# Changing an antibody Fv against an ArnR1-like winged helix protein

The target is an archaeal ArnR1-like winged helix-turn-helix domain-containing protein.

Target sequence: MQQRDRIYLVKDVLTRLVEQGELNQSTLVLYCRLNLTKHKEILDEMERNDFITKDESFNGKKLIITYNITENGIKFYKEILEPYEKFFPRKKIQE

Starting Fv, numbered sequentially along each chain: VH: EVKLEESGGGLVQPGGSMKLSCAASGFLSSFKYMDWVRQSPEKGLEWVAEIEKKPDGYAIHYAESVKGRFTVSRDDSKSSVYLQMNSLRAEDTGIYYCSGAVLYYWGQGTLVTVSA VL: QVVLTQSPGIMSASPGEKVTITCSASSSVDEIYWFQQKPGTSPKLWIYSTYNTASGVPARFRGSGSGTSYSLTISRMEAEDAATYYCQQLKDNLYTFGGGTKLEIK

Computed backbone of the complex, before any changes:
Amino acid sequence: MQQRDRIYLVKDVLTRLVEQGELNQSTLVLYCRLNLTKHKEILDEMERNDFITKDESFNGKKLIITYNITENGIKFYKEILEPYEKFFPRKKIQE
Amino acid sequence: EVKLEESGGGLVQPGGSMKLSCAASGFLSSFKYMDWVRQSPEKGLEWVAEIEKKPDGYAIHYAESVKGRFTVSRDDSKSSVYLQMNSLRAEDTGIYYCSGAVLYYWGQGTLVTVSA
Amino acid sequence: QVVLTQSPGIMSASPGEKVTITCSASSSVDEIYWFQQKPGTSPKLWIYSTYNTASGVPARFRGSGSGTSYSLTISRMEAEDAATYYCQQLKDNLYTFGGGTKLEIK
Repeated sequence: MQQRDRIYLVKDVLTRLVEQGELNQSTLVLYCRLNLTKHKEILDEMERNDFITKDESFNGKKLIITYNITENGIKFYKEILEPYEKFFPRKKIQE
Repeated sequence: EVKLEESGGGLVQPGGSMKLSCAASGFLSSFKYMDWVRQSPEKGLEWVAEIEKKPDGYAIHYAESVKGRFTVSRDDSKSSVYLQMNSLRAEDTGIYYCSGAVLYYWGQGTLVTVSA
Repeated sequence: QVVLTQSPGIMSASPGEKVTITCSASSSVDEIYWFQQKPGTSPKLWIYSTYNTASGVPARFRGSGSGTSYSLTISRMEAEDAATYYCQQLKDNLYTFGGGTKLEIK
């Protein structure tokens, strides 16, 4: 099974946040088909680069992370990632 | 911004009693869950008790090792939590921490020594 | 109750070395929390809900695992990382901690 290139993982995350506004971590993982063992560092890097933010809140006894896209994330998505995939489309494979 | 401060620890004889206090600085009625956790060289970290604020009162849970001997209570008007410890044993010796928001915030601890 | 077993109990690492600390649960749990404690201080929440670093935790720290097998990894050891690390779970409102792993700098 082939792995997604990092640039497409980042684009998938930003795509879902653009579409949905905000997403909790569990839903983002589900929608983007992430593996937190492998991909948590990508989310952390996106936060460090101010493409996304996280907010923490309690639901019962669980601390829940909700992700939001920033203005920089929207700009990166529209000005870099969308043109990149238009010129370099990802291969059609089983996904 | 959030600070928790324990007090009331000290030396006590086996079979004795002691009351610990935990004061939260600022506005802390927002802490639905307040916990006591203790630490000793022999047992490491050990959860002791939890008190949960509910609309009609409090829900309280104890570790089995302290049931019947310890009583947790809270006074939300003073942003304070208390641990009444009775029938103390040598194995109760340790540093007692107050913790809020399900172990997210910790005080600095207060030492309890149970020794003959 | 769920028993958490940490391994190793004590370890040393040189600066720049990758460190992995494990936490094994006696039965399946949904998630694991990690705490860092330095001598003379209280524990600090370090990792919550298995994967998420608490505020102020350096990016070199990473949590992982599921079911009964969990780990805390430091990608490159630094002197300030020398501390004792505890895993913790809260299934059924019964909090239990691992026995701790003392991490020392060489």

Every structure and outcome here comes from computer prediction, with nothing measured in the lab.

## Mutant 1

Once heavy-chain V102T and light-chain Y48N/N52L were made, the predicted interaction with the target was undermined. Heavy-chain V102, in CDR-H3, had rested against target K61. Light-chain Y48, a framework residue, had hydrogen-bonded to target E56 and packed against target L63 and I65. Light-chain N52, in CDR-L2, had hydrogen-bonded to target Q25 and touched target K40 and I65.

The mutant could not be placed reliably on the target, leaving no new contacts to inspect. Asparagine is much shorter than tyrosine, and leucine has no polar side-chain group, so both hydrogen bonds were probably at risk. The starting design was kept.

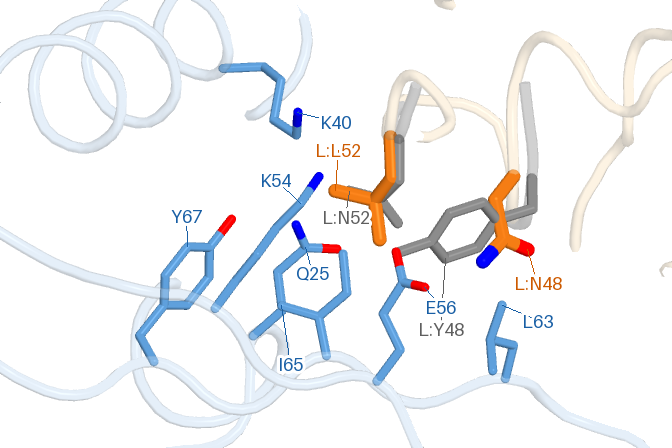
Light-chain Y48N/N52L overlaid on the earlier pose near target Q25, E56, L63 and I65, with old side chains gray, new ones orange and target residues blue. The close-ups each come from a single predicted structure, whose polar contacts are dashed; the discussion ignores those that don't recur across predictions.

## Mutant 2

As a result of heavy-chain Y33F/L103E and light-chain D92G, predicted affinity decreased. Of the three original residues, only heavy-chain Y33 had made steady contact, lying against the target's G60 and K61 loop from CDR-H1.

No dependable binding mode emerged. Phenylalanine removed just a hydroxyl, whereas the other changes put a charge into CDR-H3 and a flexible glycine into CDR-L3. Residues that do not touch the target can still shape the loops that do, so any of the three could have been responsible. None was retained.

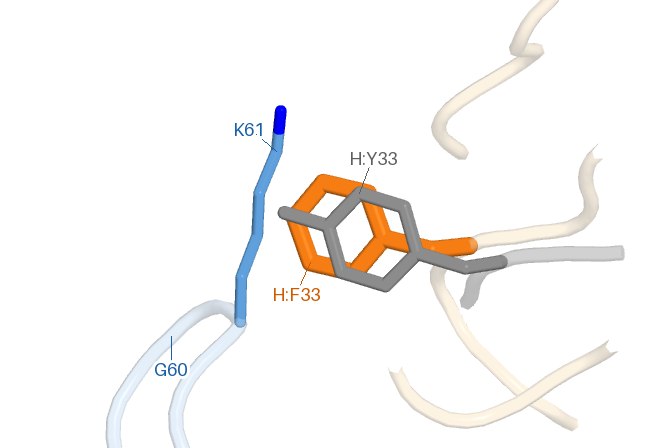
Heavy-chain Y33F beside target G60 and K61.

## Mutant 3

Swapped into the starting design, heavy-chain Y33R and light-chain Y51G impaired predicted binding. Both changes removed an aromatic ring from the interface: the heavy-chain ring had covered target G60 and K61, and the light-chain ring, in CDR-L2, had leaned on L36 in a target helix.

The model was again unsure where the Fv sat. Arginine would bring positive charge close to a lysine, and glycine would leave no side chain to meet the leucine. Either could explain the loss, and both were dropped.

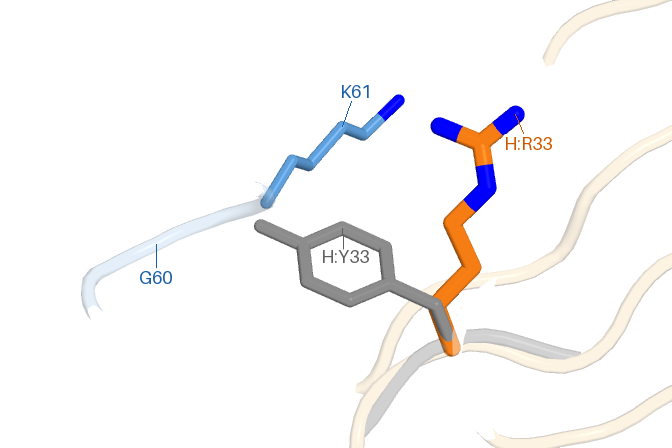
Heavy-chain Y33R superimposed on the earlier pose, next to target G60 and K61.

## Mutant 4

With heavy-chain V102P in place, the modelled interaction was strengthened. Proline packed against target K61 just as valine had, so the contacts do not explain the gain. Its ring restricts the backbone, and it may have held CDR-H3 in a suitable shape while still offering a nonpolar surface to the lysine's hydrocarbon stem. This mutant became the best design so far.

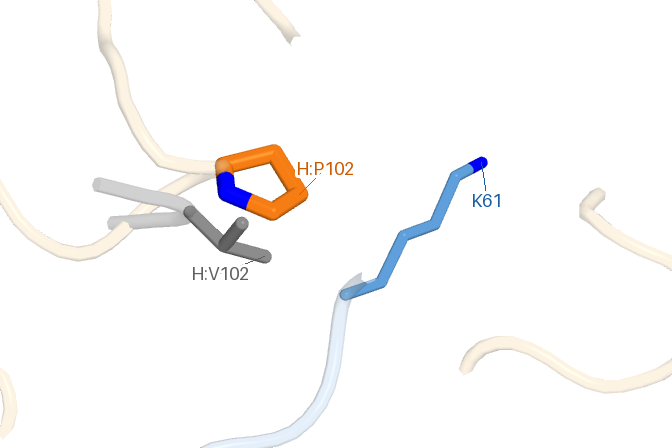
Heavy-chain V102P alongside target K61.

## Mutant 5

Heavy-chain Y104F and light-chain E31L/T53M led to a sharp fall in predicted affinity. Heavy-chain Y104, in CDR-H3, had packed against F58 and L63 on the target's strands. Light-chain E31, in CDR-L1, had formed a salt bridge with target K62, while light-chain T53 had only grazed target K54 and E56.

The mutant had no convincing position on the target. Leucine cannot pair with a lysine's charge, which makes the salt bridge a natural suspect, but the missing tyrosine hydroxyl or the larger methionine may also have mattered. All three changes were set aside.

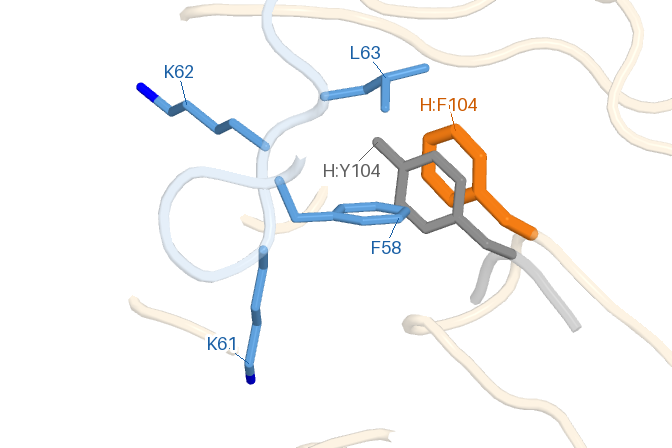
Heavy-chain Y104F among target F58, K61, K62 and L63.

## Mutant 6

Introduced into the best design so far, light-chain Y51F left predicted binding about the same. Phenylalanine kept the contact with target L36 and also touched target K40. The hydroxyl therefore seemed dispensable, as one might expect of a ring whose main partner is a leucine. The best design so far kept its tyrosine at this step.

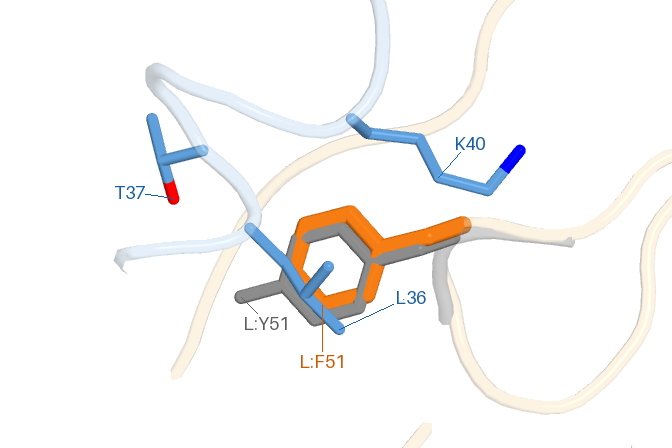
Light-chain Y51F near target L36, T37 and K40.

## Mutant 7

Once light-chain Y33K/Y48W was made, the computed interaction was weakened. Light-chain Y33, in CDR-L1, had brushed target K62, and its lysine replacement found no steady partner. Tryptophan at light-chain position 48 still packed against target E56, L63 and I65, but lost the tyrosine's hydrogen bond to E56.

A larger ring thus preserved the packing without reproducing the polar contact. That loss, or a new positive charge near target K62, may account for the result. Neither change was carried forward.

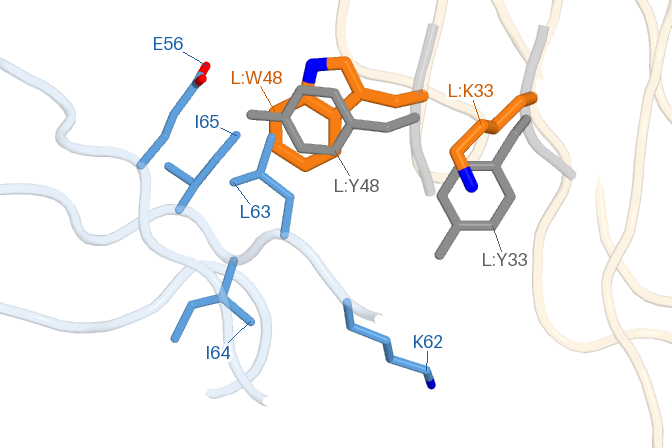
Light-chain Y33K/Y48W with target E56, K62, L63 and I65.

## Mutant 8

As a result of heavy-chain P102I and light-chain Y51R, expected affinity dropped steeply. The proline had met target K61 and the tyrosine target L36, but the mutant's placement was too uncertain to say what replaced those contacts.

Isoleucine gave up the backbone restraint that may have helped in mutant 4. Arginine is a poor match for a leucine and could also be repelled by nearby target K40. The two effects could not be separated, and the pair was discarded.

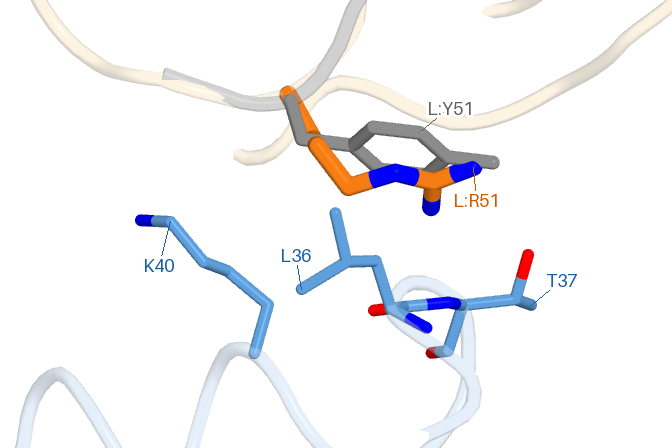
Light-chain Y51R laid onto the earlier pose by target L36, T37 and K40.

## Mutant 9

Swapped into the best design so far, light-chain N52M/Y95D severely impaired predicted binding. Light-chain N52 had hydrogen-bonded to target Q25 and packed against target I65, while light-chain Y95, in CDR-L3, had hydrogen-bonded to target K61.

No trustworthy complex was obtained. Methionine cannot stand in for an amide's hydrogen bonding. Aspartate might look attractive opposite a lysine, but it is much shorter than tyrosine and may not have reached. Both original residues stayed.

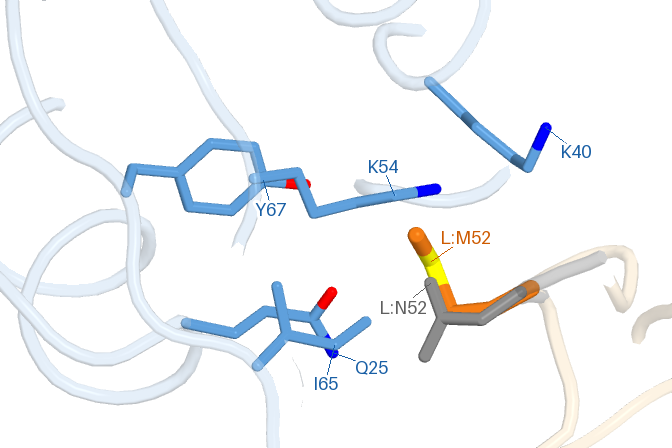
Light-chain N52M near target Q25, K40 and I65.

## Mutant 10

After heavy-chain E50Y/Y104I and light-chain N52M were made, the modelled interaction was greatly undermined. Heavy-chain E50, in CDR-H2, had formed a salt bridge with target K61. The changes removed that charge, the heavy-chain ring against target F58 and L63, and the light-chain amide that bonded to target Q25.

The Fv's position could not be established. All three mutants with a nonpolar residue at light-chain position 52 had now fared worse, though always with other changes that could have caused the loss. This set was not kept.

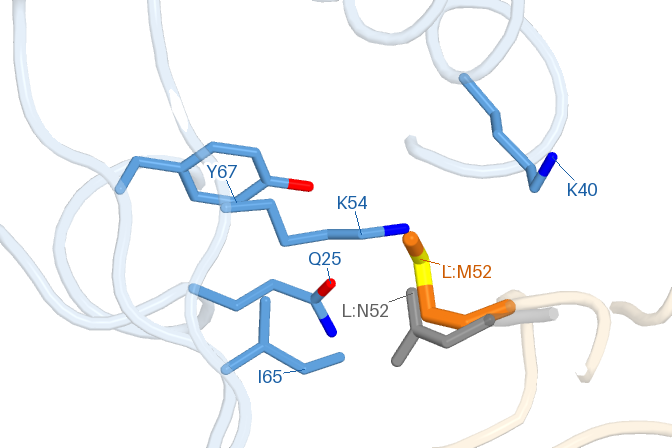
Light-chain N52M with target Q25, K40, K54, I65 and Y67 around it.

## Mutant 11

As a result of heavy-chain A101Q and light-chain Y51F, predicted affinity increased. Glutamine, in CDR-H3, packed against target F58 as alanine had, and phenylalanine maintained the contact with target L36.

Light-chain Y51F alone had been neutral in the same design, which points to the glutamine or to the combination. Its longer side chain may have covered the target's ring better, although the contact partners were unchanged. Both changes entered the best design so far.

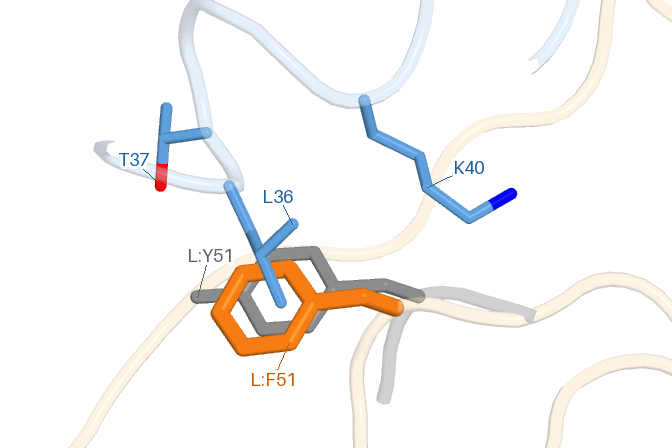
Light-chain Y51F facing target L36, T37 and K40.

## Mutant 12

Placed in the best design so far, heavy-chain Y105F did not appreciably alter predicted binding. This CDR-H3 tyrosine had lacked a steady target contact, whereas phenylalanine packed against target F58. Heavy-chain Q101 and Y104 already met that ring, so another neighbor may have added little. The tyrosine was retained.

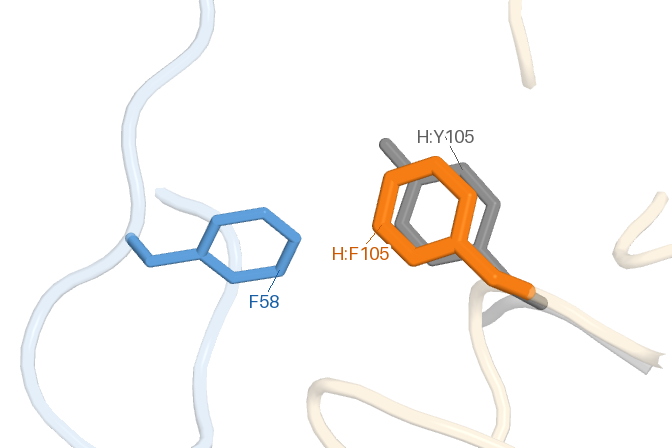
Heavy-chain Y105F next to target F58.

## Mutant 13

Once heavy-chain Y33W and light-chain T53Q/N93Q were made, the predicted interaction was strengthened. Tryptophan took over the packing against target G60 and K61. Light-chain T53 had only skimmed target K54, but glutamine in this CDR-L2 position hydrogen-bonded to target K40. Light-chain Q93, in CDR-L3, preserved the asparagine's hydrogen bond to target K61. The unchanged heavy-chain Q101 also gained a hydrogen bond to the backbone of target G60.

A broad ring suits the exposed backbone of a glycine, and glutamine reaches farther than threonine, so several changes plausibly helped. None was tested alone, and all three were carried into the new best design so far.

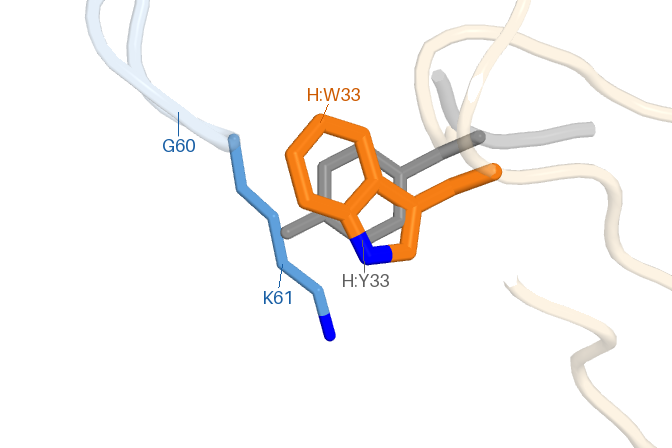
Heavy-chain Y33W against target G60 and K61.

## Mutant 14

With light-chain Y33S/Y48T, computed affinity decreased greatly. Serine lost the tyrosine's slight contact with target K62. Threonine still touched target L63, but neither reached target I65 nor hydrogen-bonded to target E56.

The Fv also shifted on the target. Heavy-chain Y104 and the backbone of light-chain S55 picked up hydrogen bonds to target E56, while light-chain F51, N52 and Q53 lost their respective contacts with target L36, Q25 and K40. Shrinking two large side chains probably removed support for the original orientation, and the new bonds did not appear to compensate. The changes were left out.

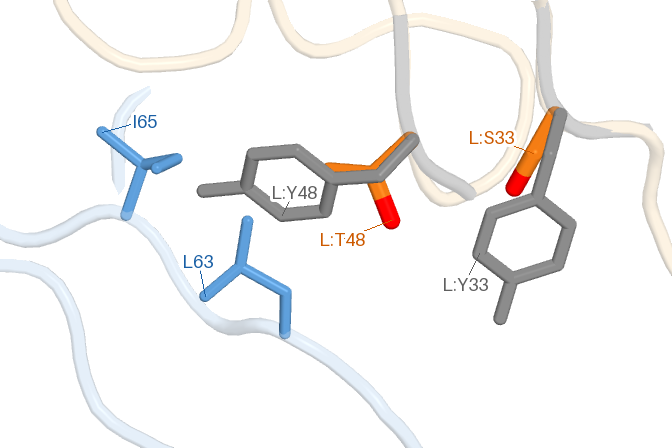
Light-chain Y33S/Y48T near target L63 and I65, with the old binder overlaid on the new pose.

## Mutant 15

Swapped into the best design so far, light-chain Y95G strongly impaired predicted binding. Glycine lost the hydrogen bond to target K61 and made no steady contact of its own. The effects spread: heavy-chain W33 and Q101 both lost their contacts with target G60, and light-chain S64 no longer touched target T37, although light-chain Y48 gained packing against target E56.

Because this was a single change, it gave direct evidence that the tyrosine mattered in the model. It probably helped position the target loop against both chains, a role the short aspartate in mutant 9 would also struggle to fill. The tyrosine stayed.

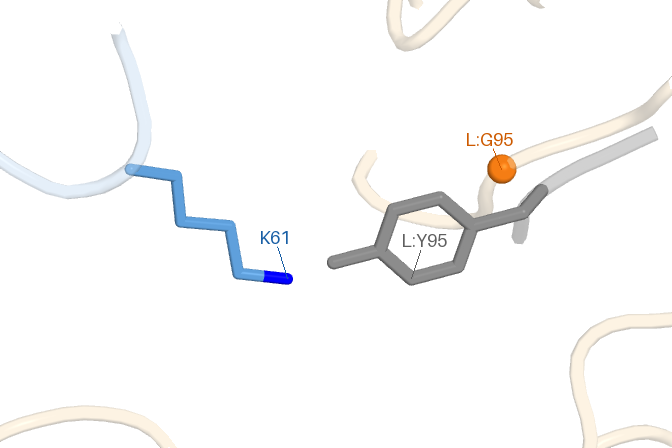
Light-chain Y95G beside target K61.

## The final design

The best design overall was mutant 13, carrying heavy-chain Y33W/A101Q/V102P and light-chain Y51F/T53Q/N93Q. It was predicted to bind far better than the starting Fv, though confidence in its interface was only moderate.

Final sequence: VH: EVKLEESGGGLVQPGGSMKLSCAASGFLSSFKWMDWVRQSPEKGLEWVAEIEKKPDGYAIHYAESVKGRFTVSRDDSKSSVYLQMNSLRAEDTGIYYCSGQPLYYWGQGTLVTVSA VL: QVVLTQSPGIMSASPGEKVTITCSASSSVDEIYWFQQKPGTSPKLWIYSTFNQASGVPARFRGSGSGTSYSLTISRMEAEDAATYYCQQLKDQLYTFGGGTKLEIK

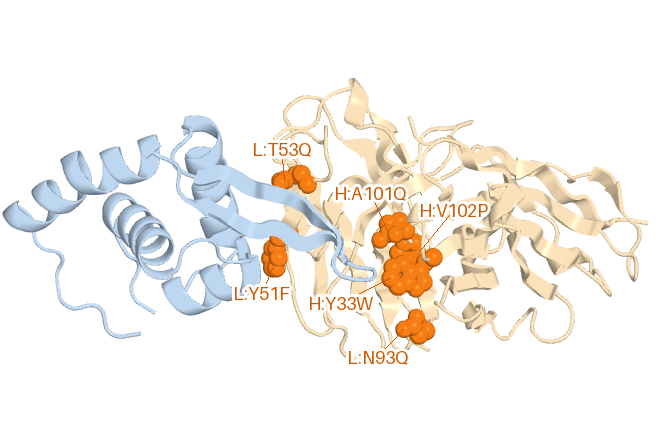
The whole final complex, with the target pale blue, the binder pale orange and side chains that differ from the start as orange spheres.

## What this target wants from a binder

The predictions favor surrounding the target's G60 and K61 loop from both chains. Target K61 met an acid at heavy-chain E50, hydrogen-bonding partners at light-chain Q93 and Y95, and packing surfaces at heavy-chain W33 and P102. Single changes supported the proline and light-chain Y95 most directly, while most other preferences were inferred from combined changes and contacts.

Along the target's strands, the models favor tyrosines that both pack and hydrogen-bond. Light-chain Y48 covered target L63 and I65 and bonded to E56, while heavy-chain Y104 covered target F58 and L63 and bonded to the L63 backbone. Heavy-chain Q101 bridged target F58 and G60, and the acidic light-chain E31 paired with target K62.

On the target's helices, they favor an aromatic ring at light-chain position 51 against L36, with or without a hydroxyl, and amides at light-chain positions 52 and 53 for Q25 and K40.

The predictions argue against shrinking the interface aromatics, adding positive charge near the target's lysines, and replacing salt-bridging or hydrogen-bonding residues with side chains that cannot make those bonds.